A cysteine, set in a loop between a lysine and a proline, is the landmark of this site on the UPF0033 domain-containing protein from Rhizobium. Nearby, the target's helices present a mix of hydrophobic and acidic side chains.

Here is the target: MNPVLYDLRGLKCPLPVMKTRRKLADLASGTLILVDTSDPLAVIDMPHFCNEDGHELVETEKTENGHRFLIRKG

The starting design is a 93-residue minibinder: SLNARVRRLIDEAYALAVSIVAMLERNNPEEDAKVERLLRELKAKYRELRRLYERYEAEIDDPDEVKAFLNTTAAWIKFFEAEFKRNRRSRSQ

The two are predicted to dock like this:
């Protein structure tokens, strides 16, 4: 199953969380989204957001210039 | 102006957080006093920004952004305190 790709590289807090929240609001429960970030604080912000809003953080992958988050909408 | 002060607080808090996370990743005991100082500064900026938001929300240009930033900053402070404590504990073993 291919996740919805969402490129948020270059954006700083709080924009990655705000944009991911809005994107997920448009998706059906169980949908996978793969979010690309370069903000050094996203590694804190994105897990926290998933916990607050009831989404599953399936995987975090370190990338060359940031992190990539595989999130399942709850 | 209110909005200039709000933007400045956000920018300064973000910069403090980037510095703190980098120092916590290094886990250098010689930096512990600086981590403590910067964390106190971050908390102070968080409290001032929260105070401005609570009192003057209607006059803030992007109140949704400020609310999101406050929530995230609270999460940073909690994370940094736990990580700093874990770092010091791991060195004493």
């Amino acid at each position: 199953m291919n996740p919805v790709l969402y490129d948020l590289r270059g954006l700083k807090c709080p924009l990655p969380v705000m944009k991911t929240r809005r994107k997920l609001a448009d998706l059906a429960s169980g949908t996978l989204i793969l979010v690309d970030t370069s903000d050094p604080l996203a590694v804190i912000d994105m897990p926290h957001f998933c916990n607050e809003d009831g989404h599953e953080l399936v995987e975090t992958e370190k990338t060359e210039n940031g992190h990539r988050f595989l999130i399942r909408k709850g | 102006s209110l909005n200039a002060r709000v933007r400045r607080l956000i920018d300064e808090a973000y910069a403090l957080a980037v510095s703190i996370v980098a120092m916590l990743e290094r886990n250098n005991p010689e930096e512990d006093a600086k981590v403590e100082r910067l964390l106190r500064e971050l908390k102070a900026k968080y409290r001032e920004l929260r105070r401005l938001y609570e009192r003057y929300e209607a006059e803030i240009d992007d109140p949704d952004e400020v609310k999101a930033f406050l929530n995230t900053t609270a999460a940073w402070i909690k994370f940094f305190e736990a990580e700093f404590k874990r770092n010091r504990r791991s060195r004493s073993q």

From the binder's first helix, Tyr14, Ala17, Val18 and Val21 gather around the target's Leu41. Its third helix runs past the target's Cys13 and Pro14 and across Ile44, Asp45 and His48. All structures here are models, and every effect on binding is predicted from them rather than measured. Each trial changes the best design so far, called the working design, and is judged against it.

## Positions 21 and 69

What does V21L+F69M do, when binder Val21 rests on the target's Leu41 and binder Phe69 covers its Cys13 and Pro14? The variant is expected to be a much stronger binder, and it becomes the working design.

Leu21 stays on Leu41, while Met69 only grazes the loop and binder Thr72 loses contact with the target's Asp45. These contacts don't explain the gain, and neither change can claim it alone.

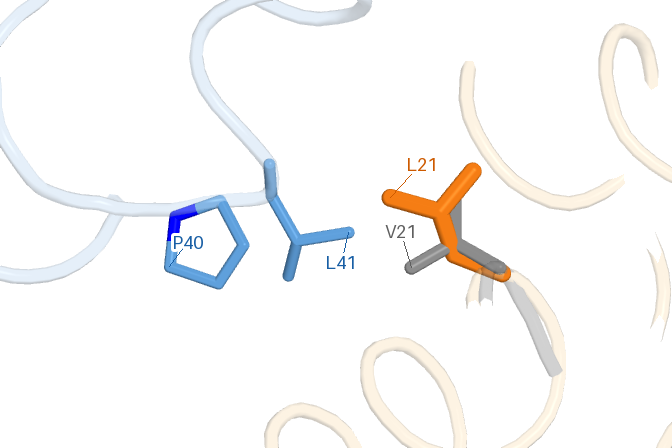
V21L beside target Pro40 and Leu41, with the old side chain in gray, the new one in orange and target residues in blue. These views use one predicted model apiece and draw its polar contacts as dashes; the description keeps to bonds found in a majority of the models.

## Positions 17 and 79

Binder Ala17 touches the target's Leu41, and binder Phe79 its Ile44, so how does A17T+F79H fare? The calculation strongly disfavors it.

Thr17 still meets Leu41, and binder Met69 gains the target's Cys13, but His79 finds no steady partner and its neighbor Phe80 comes off Ile44. Uncovering that isoleucine may be the cost, though the branched threonine could also fit poorly.

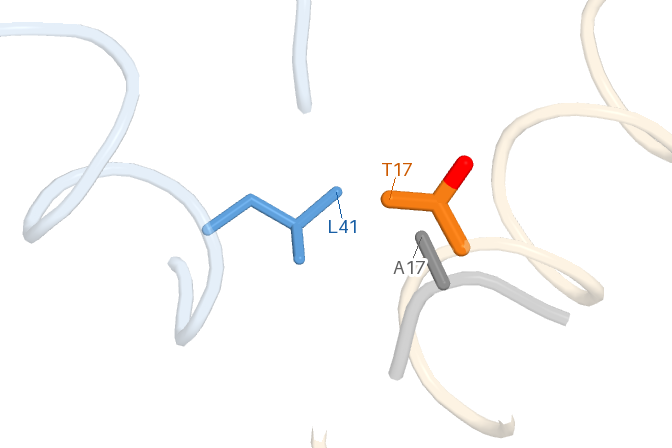
A17T next to target Leu41.

## Tyrosine at 17

What if A17Y alone replaces the methyl group that the binder sets against target Leu41? A far weaker binder is expected, so Ala17 stays. The model cannot place this variant reliably, which leaves its contacts unknown. Plausibly, there is too little room for a ring.

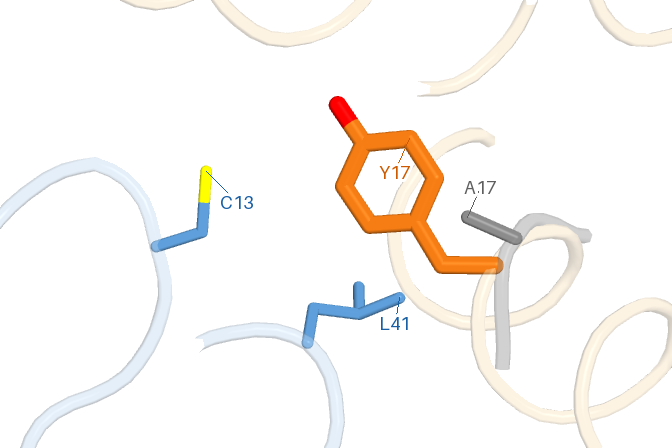
A17Y laid onto the earlier design's pose, with target Cys13 and Leu41.

## Valine at 64

Does D64V matter, at a third-helix aspartate that only brushes the target's Met18? The calculation sees little difference, and Asp64 remains. Valine also just skims Met18, suggesting that the position is too peripheral for a small hydrophobic group to bury much surface.

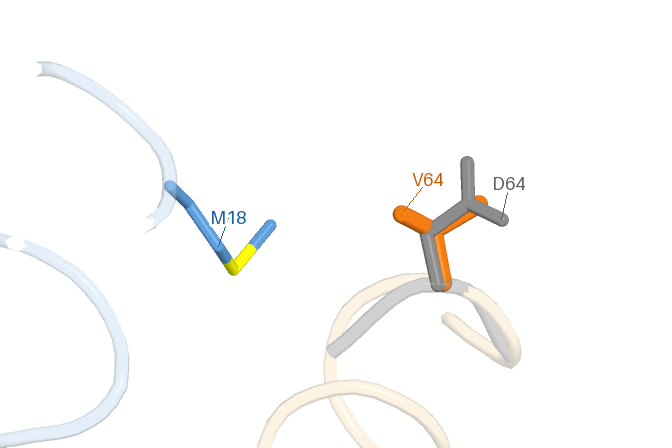
D64V near target Met18.

## Glutamate at 21

How does L21E fare where the binder's leucine leans on target Leu41? It is heavily disfavored by the calculation and is dropped. Glu21 still reaches Leu41, but it brings a charge to a hydrophobic surface. The carboxylate probably gives up some water without gaining a polar partner.

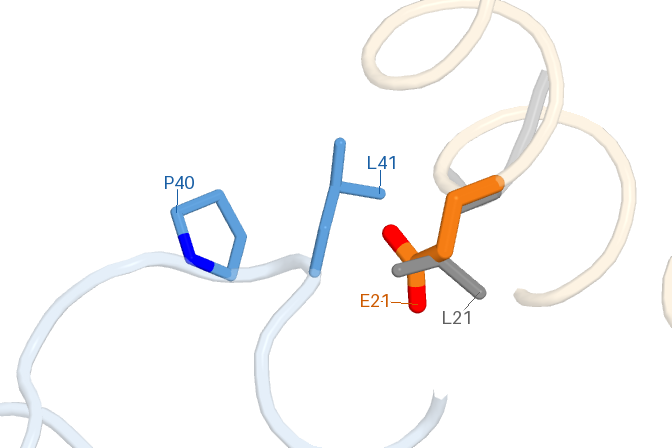
L21E beside target Pro40 and Leu41.

## Glutamine at 76

Binder Trp76, on the third helix, spans the target's Cys13, Leu41, Ile44 and Asp45, and hydrogen bonds to that aspartate. What happens with W76Q? The result is expected to be a stronger binder, and the change joins the working design.

Gln76 gives up Cys13 but keeps Leu41, Ile44 and the hydrogen bond. Elsewhere, binder Leu21, Met69 and Thr72 gain contact with target Pro40, Cys13 and Asp45, respectively. A slimmer hydrogen bond donor may let these neighbors settle closer.

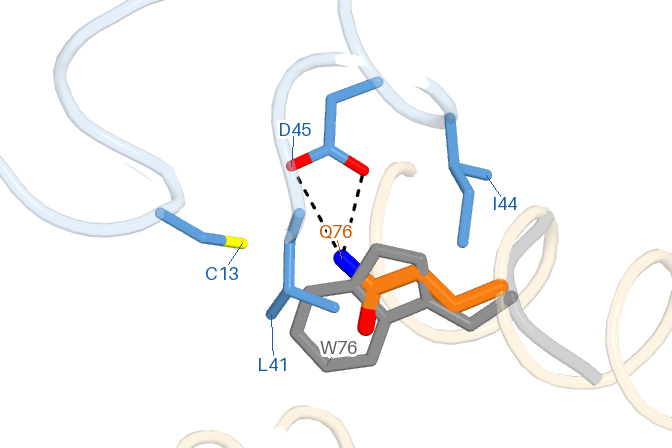
W76Q among target Cys13, Leu41, Ile44 and Asp45.

## Isoleucine at 21

With binder Leu21 now against target Pro40 and Leu41, does moving its branch point through L21I make a difference? Predicted binding is about the same, so leucine stays. Ile21 keeps those partners and adds the target's Ile44, which shows that an extra contact need not improve a design.

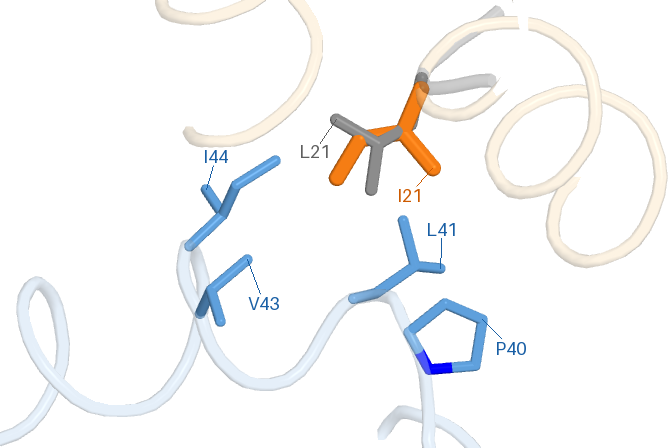
L21I with target Pro40, Leu41, Val43 and Ile44.

## Threonine at 76

Binder Gln76 lies on target Leu41 and Ile44 while hydrogen bonding to Asp45. How does Q76T compare? The calculation disfavors it, and glutamine remains. Thr76 holds only Ile44, probably because it is too short to carry its hydroxyl to the aspartate.

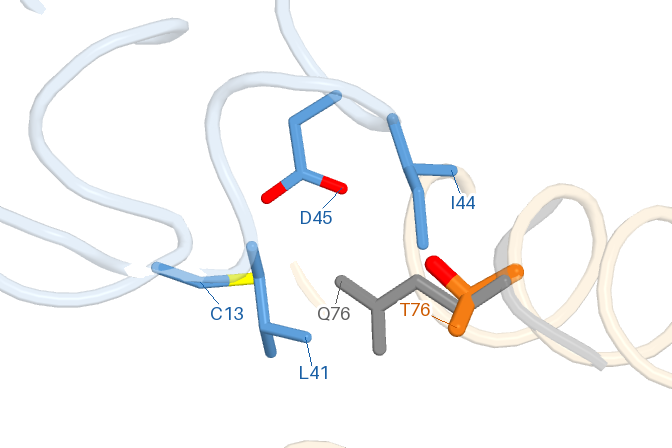
Q76T facing target Cys13, Leu41, Ile44 and Asp45.

## Methionine at 76

What about Q76M, which trades the amide bonded to target Asp45 for a nonpolar chain of similar length? This variant is expected to be a weaker binder and is set aside.

Met76 touches the target's Leu41, Ile44 and Asp45 but cannot donate a hydrogen bond. Binder Thr72 now bonds to Asp45, while binder Leu21 loses target Pro40. Reach alone seems insufficient at position 76.

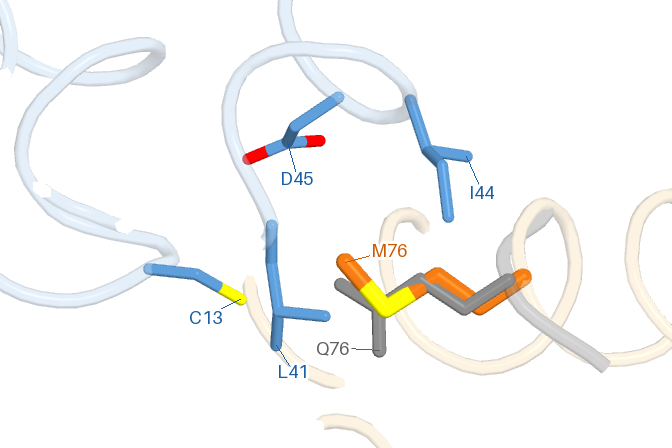
Q76M against target Cys13, Leu41, Ile44 and Asp45.

## Positions 18 and 76

Binder Val18 sits on target Pro40 and Leu41, and binder Gln76 bridges Leu41, Ile44 and Asp45. Where does V18F+Q76N lead? The pair is strongly disfavored by the calculation, and neither change is kept.

Phe18 retains only Pro40, and Asn76, a methylene shorter than glutamine, hardly reaches its former partners. Both positions loosen their hold on Leu41, so either or both could be responsible.

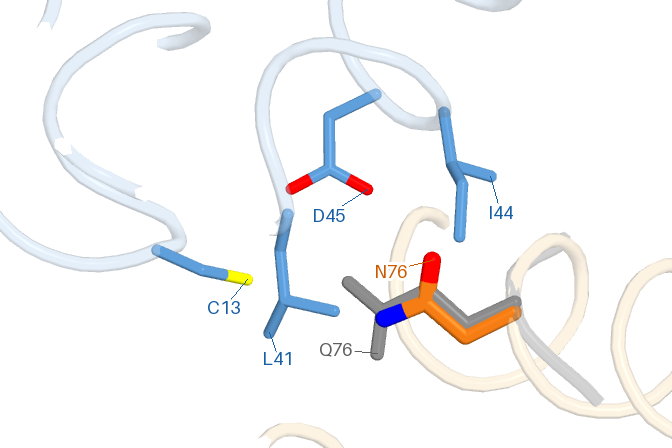
Q76N with target Cys13, Leu41, Ile44 and Asp45.

## Serine at 71

What does N71S do, given that binder Asn71 hydrogen bonds to the target's Glu52? The prediction hardly moves, and Asn71 stays. Ser71 loses the bond and only grazes target His48, while binder Leu21 slips off target Leu41. The bond to Glu52 may be worth little because water can readily replace it.

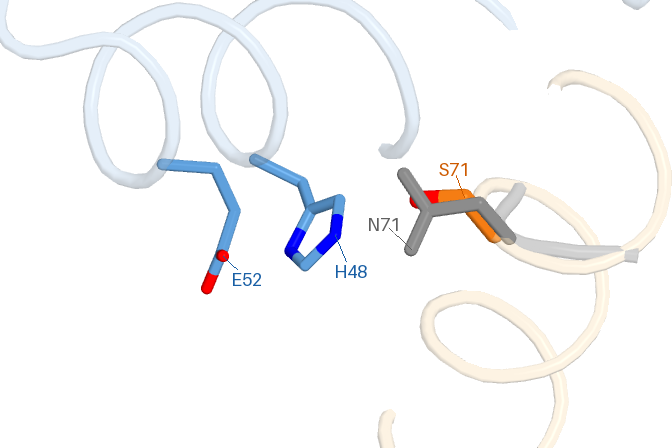
N71S near target His48 and Glu52.

## Positions 69 and 76

Binder Met69 covers target Cys13 and Pro14, while binder Gln76 meets Leu41, Ile44 and Asp45. How does the site take M69Q+Q76R? A much weaker binder is expected, so the working design stands.

Arg76 forms a salt bridge with Asp45 and keeps Leu41 but leaves Ile44, and Gln69 scarcely meets the loop. Binder Leu21, Glu65 and Ala68 also lose target Pro40, Met18 and Pro14, respectively. The charge pair apparently cannot offset so much lost packing.

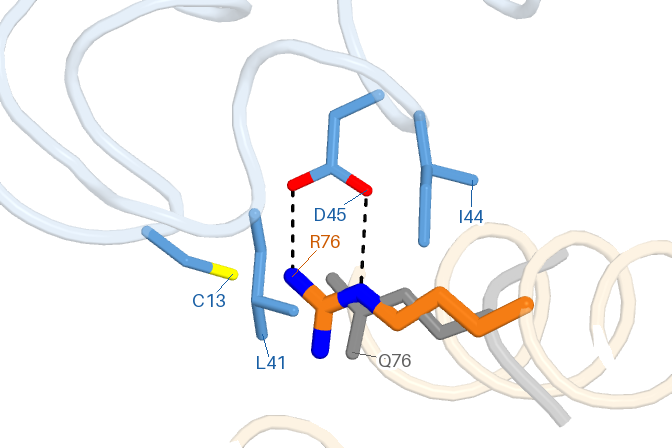
Q76R beside target Cys13, Leu41, Ile44 and Asp45.

## Positions 65 and 71

What comes of E65F+N71D, when binder Glu65 lies along target Pro14 and Met18 and binder Asn71 bonds to target Glu52? The calculation has no real preference, and the pair is not adopted.

Phe65 keeps the glutamate's partners and adds target Leu15. Asp71 loses the hydrogen bond and just brushes target His48. Both effects could be small, or they could cancel.

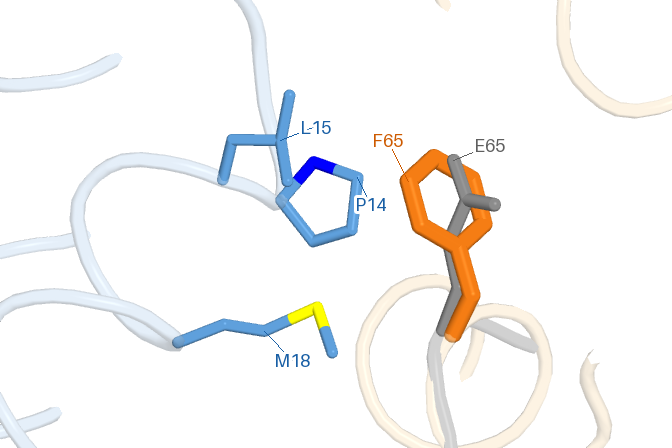
E65F with target Pro14, Leu15 and Met18.

## Leucine at 72

Binder Thr72 sits against the target's Cys13 and Asp45. What is the effect of T72L? It is favored by the calculation and enters the working design.

Leu72 keeps those contacts and extends to target Pro14 and Val17. Binder Asn71 gains a hydrogen bond to target His48, although binder Leu21 loses target Leu41. The longer side chain likely covers hydrophobic surface beyond threonine's reach.

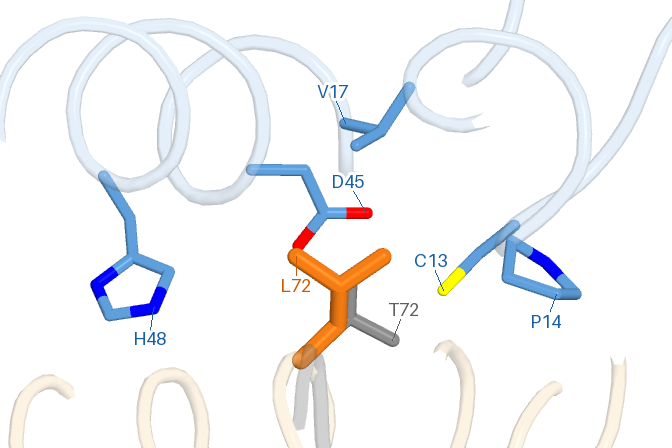
T72L among target Cys13, Pro14, Val17, Asp45 and His48.

## Positions 69 and 71

Binder Met69 rests on target Cys13 and Pro14, and binder Asn71 now bonds to target His48 and Glu52. Does M69F+N71D shift the balance? Binding is expected to be much the same, and the working design is unchanged.

Phe69 covers the same loop residues, while Asp71 gives up the hydrogen bonds. Unless the changes offset each other, the loop accepts either hydrophobic side chain and those bonds add little.

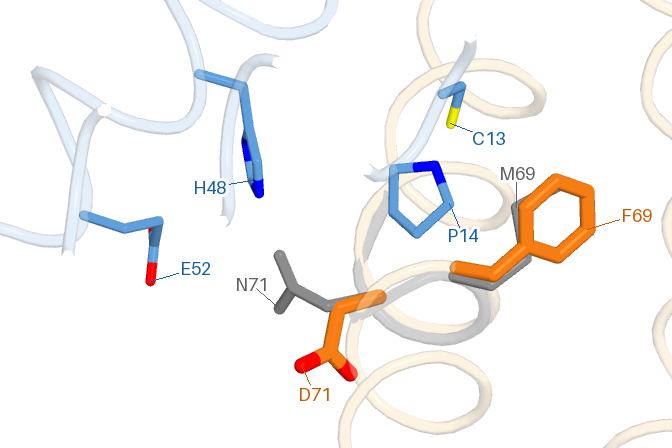
M69F+N71D with target Cys13, Pro14, His48 and Glu52.

## Arginine at 76

How does Q76R fare alone, replacing the glutamine that touches target Leu41 and Ile44 and bonds to Asp45? The calculation disfavors it, so Gln76 stays.

Arg76 keeps Leu41 and Ile44, adds target Cys13 and makes a salt bridge with Asp45. However, binder Leu72 loses Cys13, binder Glu65 loses target Met18, and binder Leu21 shifts from target Pro40 to Ile44. Arginine's bulk may cost its neighbors more than its charge earns.

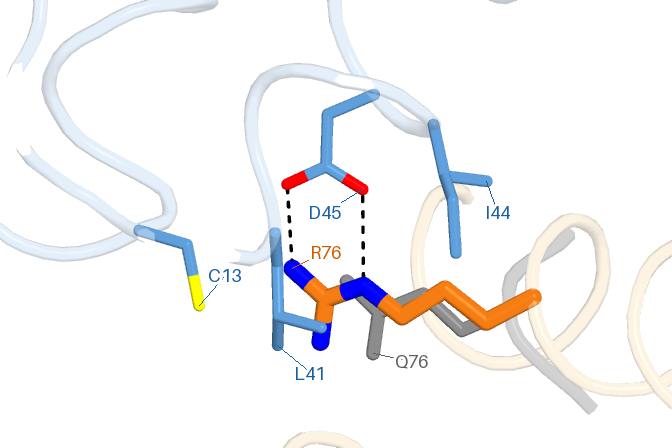
Q76R amid target Cys13, Leu41, Ile44 and Asp45.

## Serine at 64

Binder Asp64 still only skims the target's Met18, so what does D64S do? It is essentially neutral in the calculation and is not kept. Ser64 is similarly detached, which, like the valine result, suggests a position on the fringe of the interface.

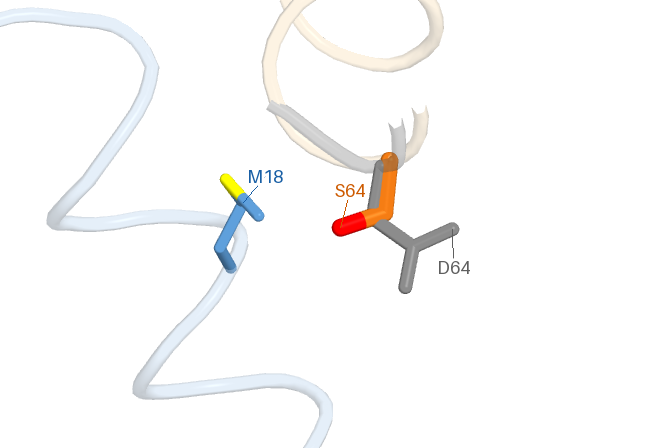
D64S near target Met18.

## Positions 21 and 80

What follows from L21V+F80I, with binder Leu21 on target Pro40 and binder Phe80 on target Ile44? Predicted binding stays about level, and the working design is retained.

Val21 makes only glancing contact with target Leu41 and Ile44, Ile80 has no stable partner, and binder Gln76 loses Leu41. The contacts don't explain why these losses are tolerated.

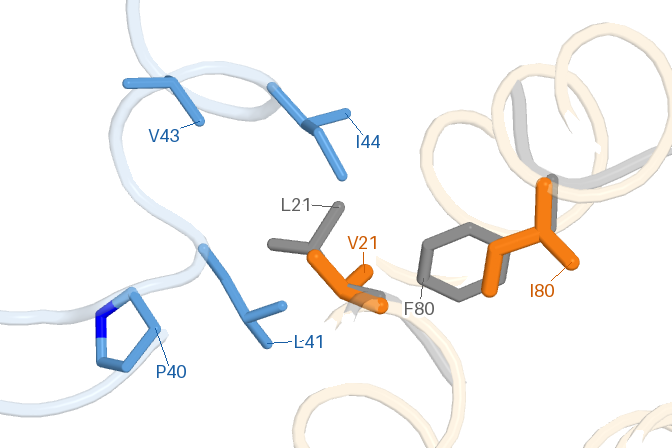
L21V+F80I with target Pro40, Leu41, Val43 and Ile44.

## The design and its target

The best design of the series carries V21L+F69M+T72L+W76Q. Its interface is modelled with confidence, and it is expected to be a much stronger binder than the start.

Its sequence is: SLNARVRRLIDEAYALAVSILAMLERNNPEEDAKVERLLRELKAKYRELRRLYERYEAEIDDPDEVKAMLNLTAAQIKFFEAEFKRNRRSRSQ

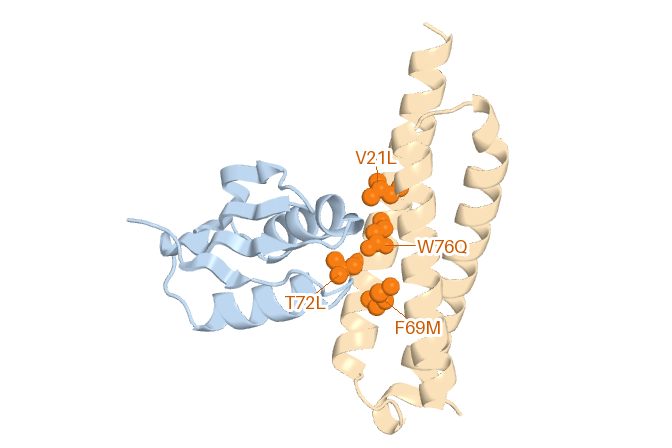
The whole final complex, with the target in pale blue, the binder in pale orange and the side chains changed by V21L+F69M+T72L+W76Q as orange spheres.

The predictions favor a binder that covers the target's hydrophobic surface closely while giving its Asp45 a compact polar partner. Glutamine does this best among the residues tried at binder position 76, packing against target Leu41 and Ile44 as it donates a hydrogen bond. Shorter, nonpolar and bulkier alternatives all fare worse, even with a salt bridge, though asparagine is tried only in a pair. At binder position 72, leucine is preferred to threonine, probably for its reach to target Pro14 and Val17.

Around the target's Pro40 and Leu41, the favored binder has a small Ala17, a compact Val18 and an aliphatic residue at 21. Its Tyr14 also packs here and bonds to target Asp39, but is never varied. Hydrophobic residues at binder positions 69 and 79 appear to suit the target's cysteine loop and Ile44, respectively, although that evidence, as for Val18, comes from paired changes. Binder positions 64 and 71 look tolerant, and 65 and 80 may be too. The calculations argue most clearly against a large ring at 17, a negative charge at 21 and giving up the glutamine at 76.